Interviewer: The target is a bacterial dihydrofolate reductase: MEVFIIAAISANGMIGQGAEESSLTWTSKEDLKFFIDKTKEAGAMIMGNSTFKTIGKPLPGRLMVVMTRDPKEKMGVEGELIYTSDSPHEILADLKMKGFDKVAIAGGTQIYSLFLDAGLVTDLYLTVEPVLFGGGTPLLREMDRIDLELIETKPVGTQAVLLHYQVK

The starting design is a 75-residue minibinder: SAEAYAIRVARRMGFSEAEIRQIMPFFRQVARQARARGEPGEIDDDDAGLSPEERMEKLTLKYLFEARVIWFEQQ

Predicted complex (target, then binder):
């Protein structure tokens, strides 16, 4: 199973300038196209509740899994939206049983960190946007070093770069 | 206004004026459908400290996101 982080980051590695700032205010249209295509190809996405709130509703053609502490307080949509408090291992086992071979980890910081720390992430797709945040929300919380292998770089539009890494 | 904010965000993301003209009908449709369902009136615990302007901006970004998804998938 391919389990990939997908994220847009500033040139200094931030996923946002403030706690609830949407990536939609500073990311490129070409990154949005990449996100749409990559997540639809996977068919399954995992995210935190705060990230889901910036989207607001299920995206067509994808099963969206939203991690929350209180899933019973939330209404899912059959085949489109699941709220869960299950562990990363349990979530991926369920998605594998449902026939998914590729799963996108769409953030935020806590969700990226949770799956990396569990040793479950295989790949990272990072779009580096032409912006610096002097403070902000980092890609990861404080955690141990993880080594990566560079697989591919390519331009995203004229102003951004996609980095594809595999986790060693 | 919500529409003016959506247009500024789309320009910042690199959409052309022609592309924005194609996206904005979808934005208006999404916004109308959300109002008909009553969704904009719900207050989330995370939203309790936001000003009316901040809530409008947050909601506008959601509608713009959906509008852009629709537009890209029709290309």
């Amino acid at each position: 199973m391919e389990v990939f982080i997908i994220a847009a980051i500033s040139a200094n590695g931030m996923i946002g300038q403030g706690a609830e700032e949407s990536s939609l205010t500073w990311t490129s249209k070409e990154d949005l196209k990449f996100f749409i295509d990559k997540t639809k190809e996977a068919g399954a996405m995992i995210m935190g509740n705060s990230t889901f709130k910036t989207i607001g509703k299920p995206l067509p053609g994808r099963l969206m899994v939203v991690m929350t502490r209180d899933p019973k307080e939330k209404m899912g949509v059959e085949g489109e939206l699941i709220y869960t408090s299950d562990s990363p291992h349990e979530i991926l086992a369920d998605l594998k049983m449902k026939g998914f071979d590729k799963v996108a980890i769409a953030g935020g910081t806590q969700i990226y960190s949770l799956f990396l720390d569990a040793g479950l992430v295989t790949d990272l797709y990072l779009t580096v946007e032409p912006v610096l945040f002097g403070g902000g929300t980092p890609l990861l919380r404080e955690m141990d070093r993880i080594d990566l292998e560079l697989i591919e770089t390519k331009p995203v539009g004229t102003q951004a770069v996609l980095l594809h890494y595999q986790v060693k | 206004s919500a529409e003016a904010y959506a247009i500024r965000v789309a320009r910042r993301m690199g959409f052309s004026e022609a592309e924005i003209r194609q996206i904005m009908p979808f934005f208006r449709q999404v916004a109308r459908q959300a109002r008909a369902r009553g969704e904009p009136g719900e207050i989330d615990d995370d939203d309790a400290g936001l000003s009316p302007e901040e809530r409008m901006e947050k909601l506008t970004l959601k509608y713009l996101f959906e509008a852009r998804v629709i537009w890209f998938e029709q290309q």

How does it sit?

Designer: Its third helix lays F65, V69 and F72 across a hydrophobic patch formed by the target's L24, L32, I36, I55 and L59. Binder residues 13 to 15 meet the target's K29, and salt bridges line the rim. All structures and binding effects here are computed, not measured, and may be mistaken.

Interviewer: The first step puts E to L at position 19 and F to H at position 65. E19 pairs with the target's K29, and F65 touches its L24, L32, I55 and L59. Where is the variant predicted to land?

Designer: Far below the start, with no reliable pose. Losing a salt bridge and putting a polar ring in a greasy patch could each hurt.

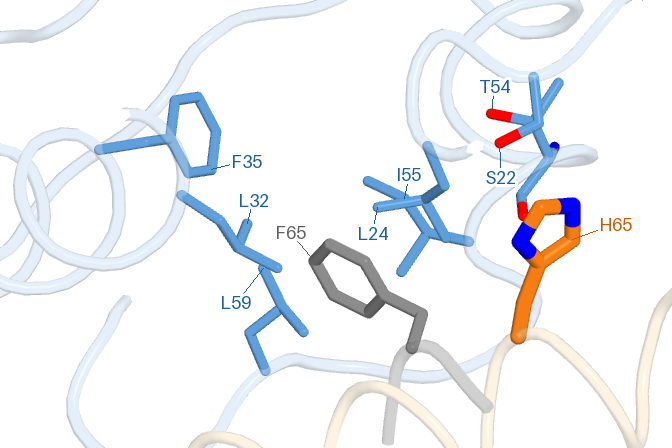
F to H at position 65 near target L24, L32, I55 and L59, with the old side chain gray, the new orange and target residues blue. Dashes in these pictures mark polar contacts in a single prediction; the text goes by what most predictions agree on, which may be fewer bonds.

Interviewer: Next is A to V at position 31, in the second helix, with no steady target contact. Is predicted binding preserved?

Designer: No, it's sharply reduced, and the pose is uncertain. The contacts don't explain why.

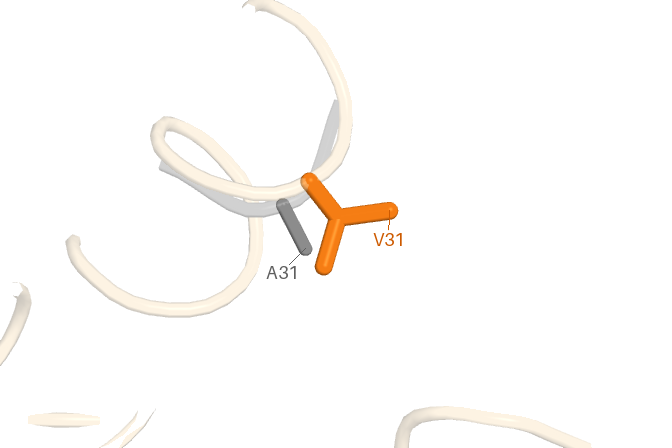
A to V at position 31, with no target residue close enough to draw.

Interviewer: Try K to D at position 62 with E to G at position 66. K62 hydrogen-bonds to the target's K53 backbone and touches G56; E66 pairs with its K57. Is the prediction up, down or flat?

Designer: Far down, again without a dependable pose. Aspartate lacks lysine's reach, and glycine drops the charge pair and may loosen the helix.

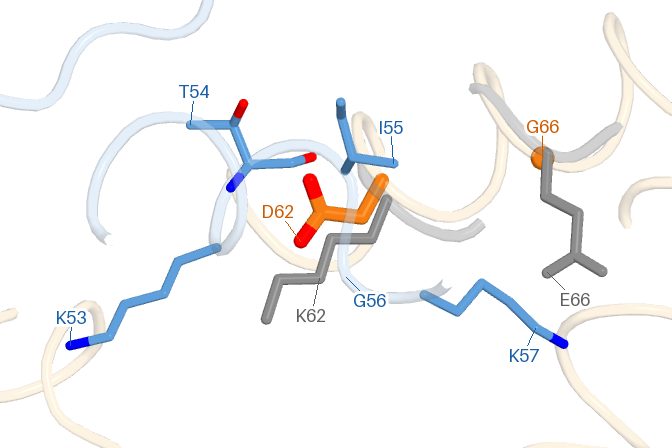
K to D at position 62 and E to G at position 66, laid onto the earlier pose, near target K53, G56 and K57.

Interviewer: Now D to E at position 44, which pairs with the target's K53, and F to L at position 65, in the hydrophobic patch. Is this a worse binder?

Designer: Yes, it's predicted to bind worse. The pose shifts, E44 loses its partner, and L65 reaches only the target's L24 and T25. Leucine may be too small, though either substitution could be responsible.

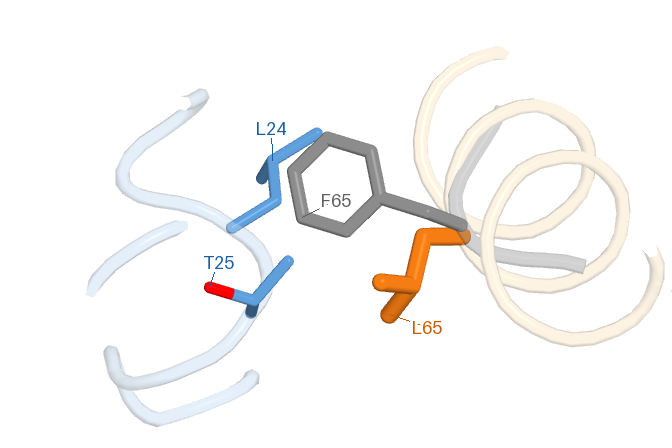
F to L at position 65 near target L24 and T25, with the old binder laid onto the new pose.

Interviewer: Take R to E at position 12, with A to V at position 31 again. R12 hydrogen-bonds to the target's T25 backbone; A31 has no steady partner. Where does the prediction land?

Designer: Above the start, so this becomes the running best. Neither new residue holds a target contact, though the binder's K62 gains the target's I55. Since valine alone fares badly, E12 seems to matter in this pairing, for reasons the contacts leave unclear.

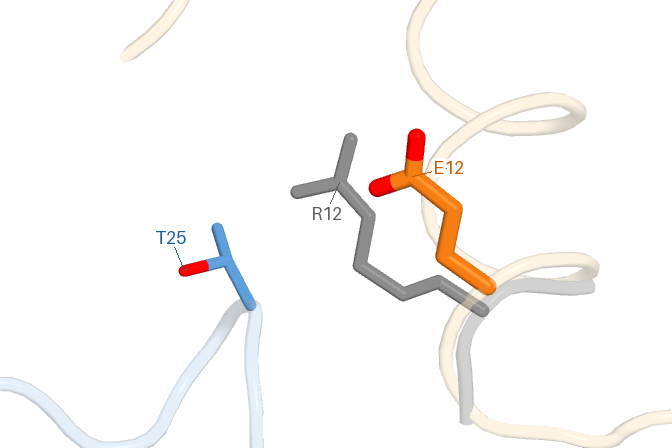
R to E at position 12 near target T25.

Interviewer: Then E to Q at position 66, which leans on the target's K57 and forms a salt bridge with it. Is modelled binding preserved?

Designer: Preserved and improved, so Q66 stays. It still touches K57 and hydrogen-bonds to the target's I55 backbone. An amide can donate a hydrogen bond where a carboxylate cannot, which may outweigh the salt bridge here.

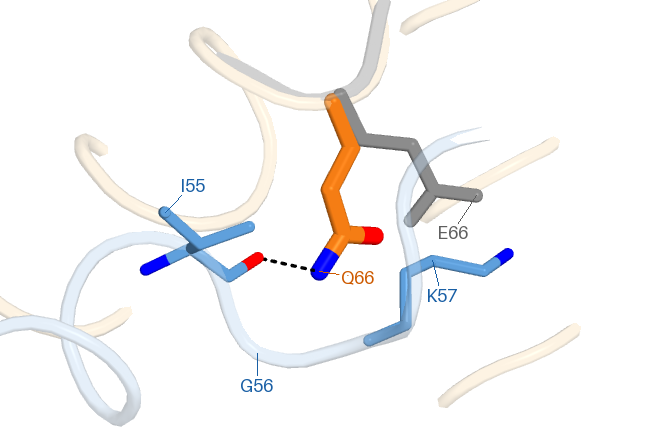
E to Q at position 66 near target I55, G56 and K57.

Interviewer: What about D to E at position 45, a loop residue with no lasting target contact: up, down or flat?

Designer: Flat in the prediction, so D45 remains. Glutamate keeps the charge and finds no partner either.

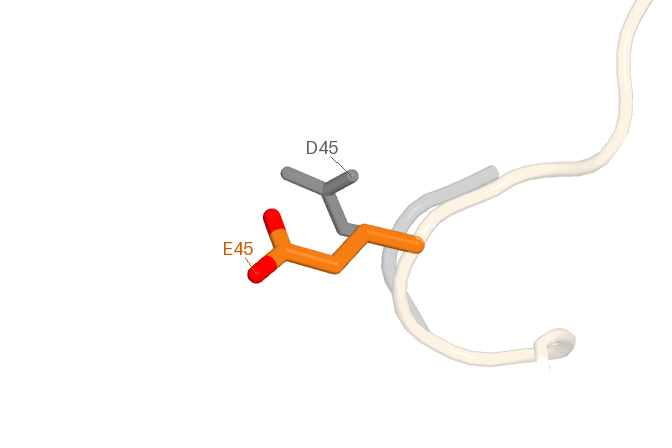
D to E at position 45, with no target residue close enough to draw.

Interviewer: Next, Q to E at position 66 and F to Y at position 72. Q66 has that backbone bond; F72 rests against the target's K29, L32, K33 and I36. Does it bind worse than the running best?

Designer: Yes, far worse, as modelled. E66 trades the bond for the K57 salt bridge, and Y72 hydrogen-bonds to K29's backbone. Burying a hydroxyl may be costly, but tyrosine isn't tested alone.

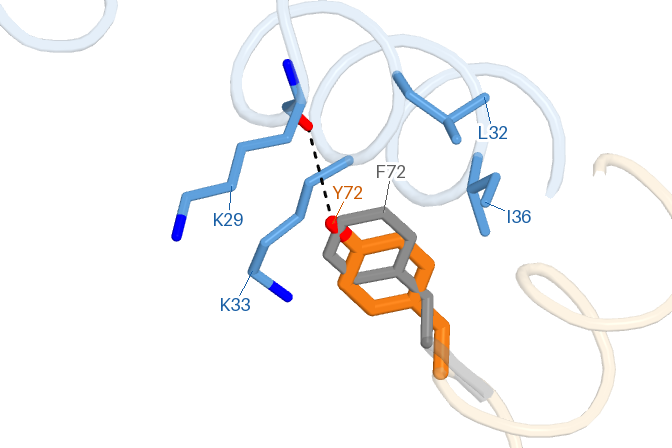
F to Y at position 72 near target K29, L32, K33 and I36.

Interviewer: Consider G to S at position 14 and D to K at position 46. G14's backbone bonds to the target's K29, and D46 pairs with its K53. Where is this expected to land?

Designer: Far below the running best. K46 gains the target's E20 and S50 but sits near the like-charged K53. Binder residues 13 to 15 all let go of K29, which may cost more than the new bonds return.

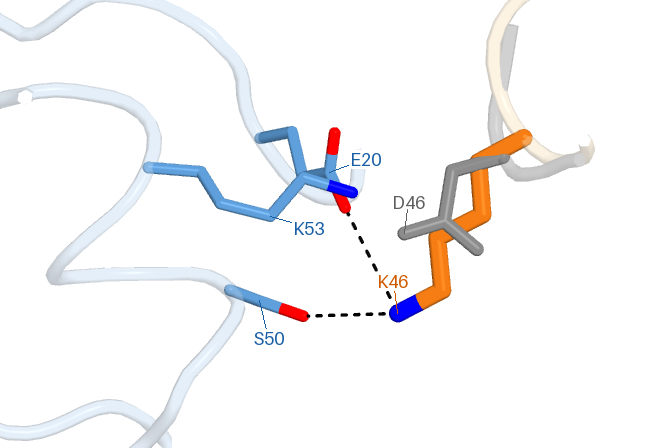
D to K at position 46 near target E20, S50 and K53.

Interviewer: Now A to I at position 48, with no steady target contact, and R to M at position 68, which touches the target's L32. Is binding preserved?

Designer: It's predicted to improve, and both carry forward. I48 stays off the interface, M68 keeps L32, and the binder's V9 and M13 gain contacts with the target's L24, S28 and L32. Uncharged methionine plausibly suits a leucine neighbour, but the credit can't be divided.

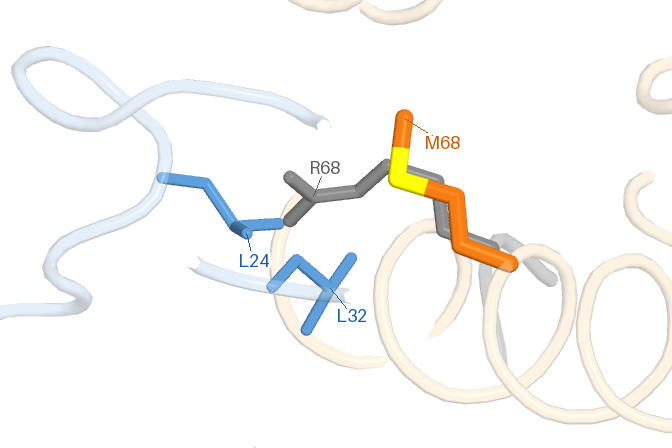
R to M at position 68 near target L24 and L32.

Interviewer: Try G to Y at position 14, beside the target's K29, and V to F at position 69, against its I36 and L59. Up, down or flat?

Designer: Predicted flat, so neither is kept. Y14 retains the backbone bond and adds the target's S28 and Q159; F69 extends to P60 and R62. The binder's E73 loses R62 and I36, perhaps offsetting those gains.

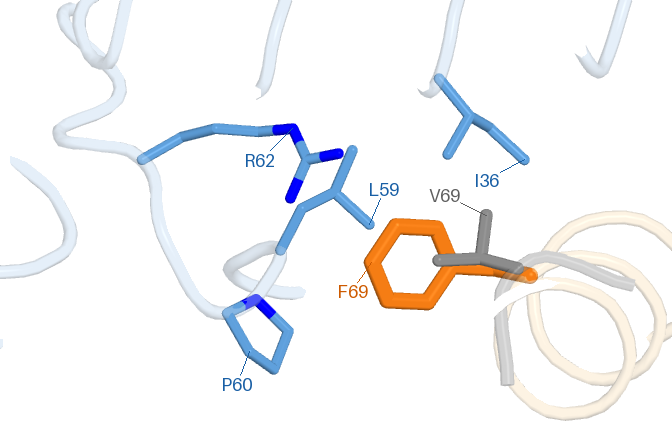
V to F at position 69 near target I36, L59, P60 and R62.

Interviewer: Next, Q to E at position 33, off the interface, and Q to E at position 66, which bonds to the target's I55. Is this a worse binder?

Designer: No, it's expected to bind about the same, and the running best stands. E33 finds no partner, and E66 returns to the K57 salt bridge. Glutamine's advantage apparently depends on the surrounding sequence.

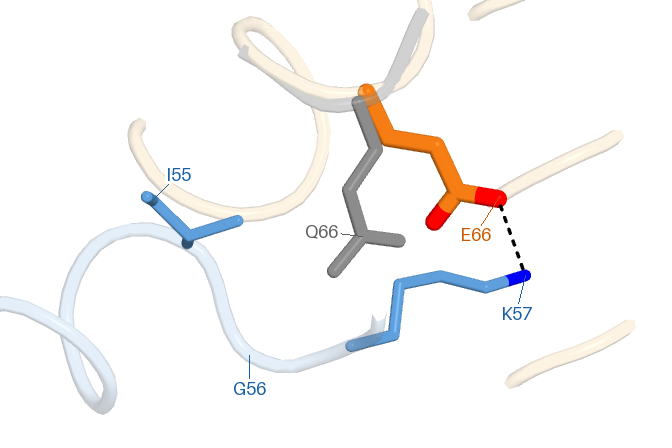
Q to E at position 66 near target I55, G56 and K57.

Interviewer: Take L to K at position 61 and M to F at position 68. L61 covers the target's S22, L24 and T25; M68 touches its L32. Where does it land?

Designer: Far below the running best in the prediction. F68 spreads to the target's K33 and I36, but K61 keeps only T25, and the binder's M13 loses its backbone bond to K29. Charge beside L24 or bulk at 68 could unsettle the fit.

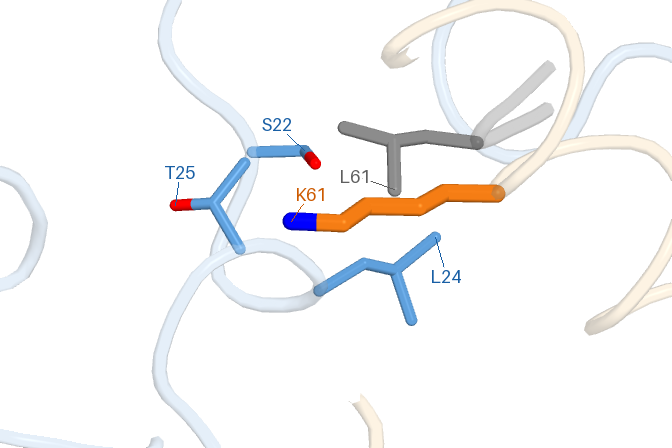
L to K at position 61 near target S22, L24 and T25.

Interviewer: And E to D at position 73, which touches the target's I36 and pairs with K40 and R62? Is predicted binding preserved?

Designer: Yes, essentially, though E73 stays. The shorter acid holds only K40, suggesting the R62 pairing is dispensable.

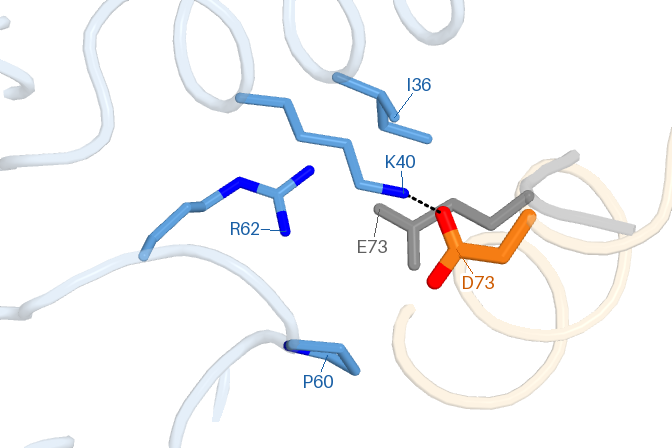
E to D at position 73 near target I36, K40 and R62.

Interviewer: Now M to R at position 13 and E to L at position 19. M13 touches the target's L24, S28 and L32, and both residues bond to K29. Up, down or flat?

Designer: Far down, as computed. R13 touches only the target's T25, L19 hardly grazes K29, and several binder residues lose L24. Arginine probably suits those leucines poorly, though L19 also appears in an earlier steep drop.

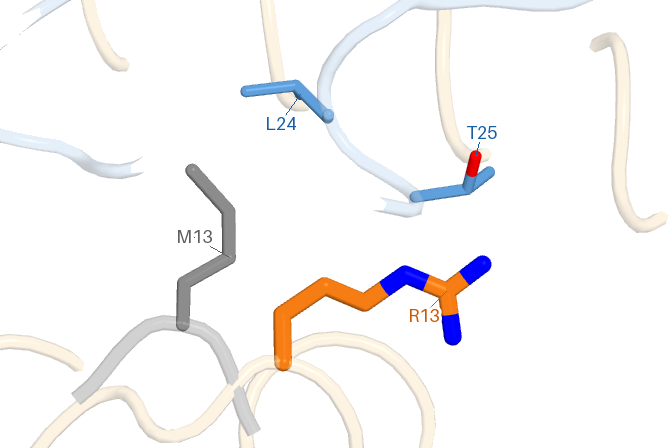
M to R at position 13 near target L24 and T25, with the old binder laid onto the new pose.

Interviewer: Then F to L at position 15, against the target's K29, and K to F at position 62, along its T54, I55 and G56. Does it bind worse?

Designer: Yes, the prediction is worse. L15 keeps K29, but F62 loses T54, and the binder's Q66 loses its backbone bond. A rigid ring may fit this stretch less well than flexible lysine, though L15 could contribute.

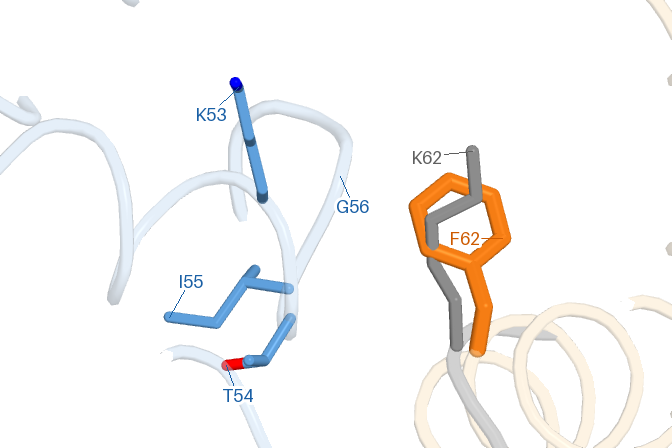
K to F at position 62 near target T54, I55 and G56.

Interviewer: Which design is best overall?

Designer: The one carrying E12, V31, I48, Q66 and M68, predicted to bind far better than the start, with a confidently modelled interface: SAEAYAIRVAREMGFSEAEIRQIMPFFRQVVRQARARGEPGEIDDDDIGLSPEERMEKLTLKYLFQAMVIWFEQQ

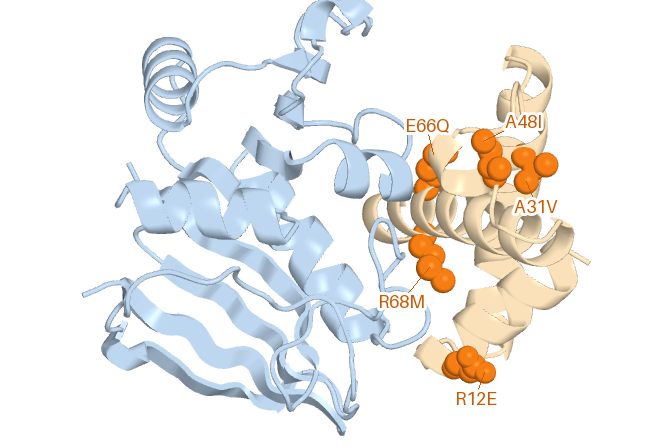
The final complex, with the target pale blue, the binder pale orange and side chains that differ from the start as orange spheres.

Interviewer: What does this target want from a binder?

Designer: The predictions favor a hydrophobic face over its leucines and isoleucines: phenylalanine at binder positions 65 and 72, methionine at 13 and 68, leucine at 61, and valine or possibly something larger at 69. They favor backbone bonds from 13 and 14 to the target's K29, and acids at 19, 44, 46 and 73 facing its lysines. Lysine suits 62, and glutamine sometimes beats glutamate at 66.

They disfavor polar or charged groups in the hydrophobic face and losing hold of K29, and extra contacts alone guarantee nothing. Most of this comes from paired substitutions, so individual preferences remain inferences.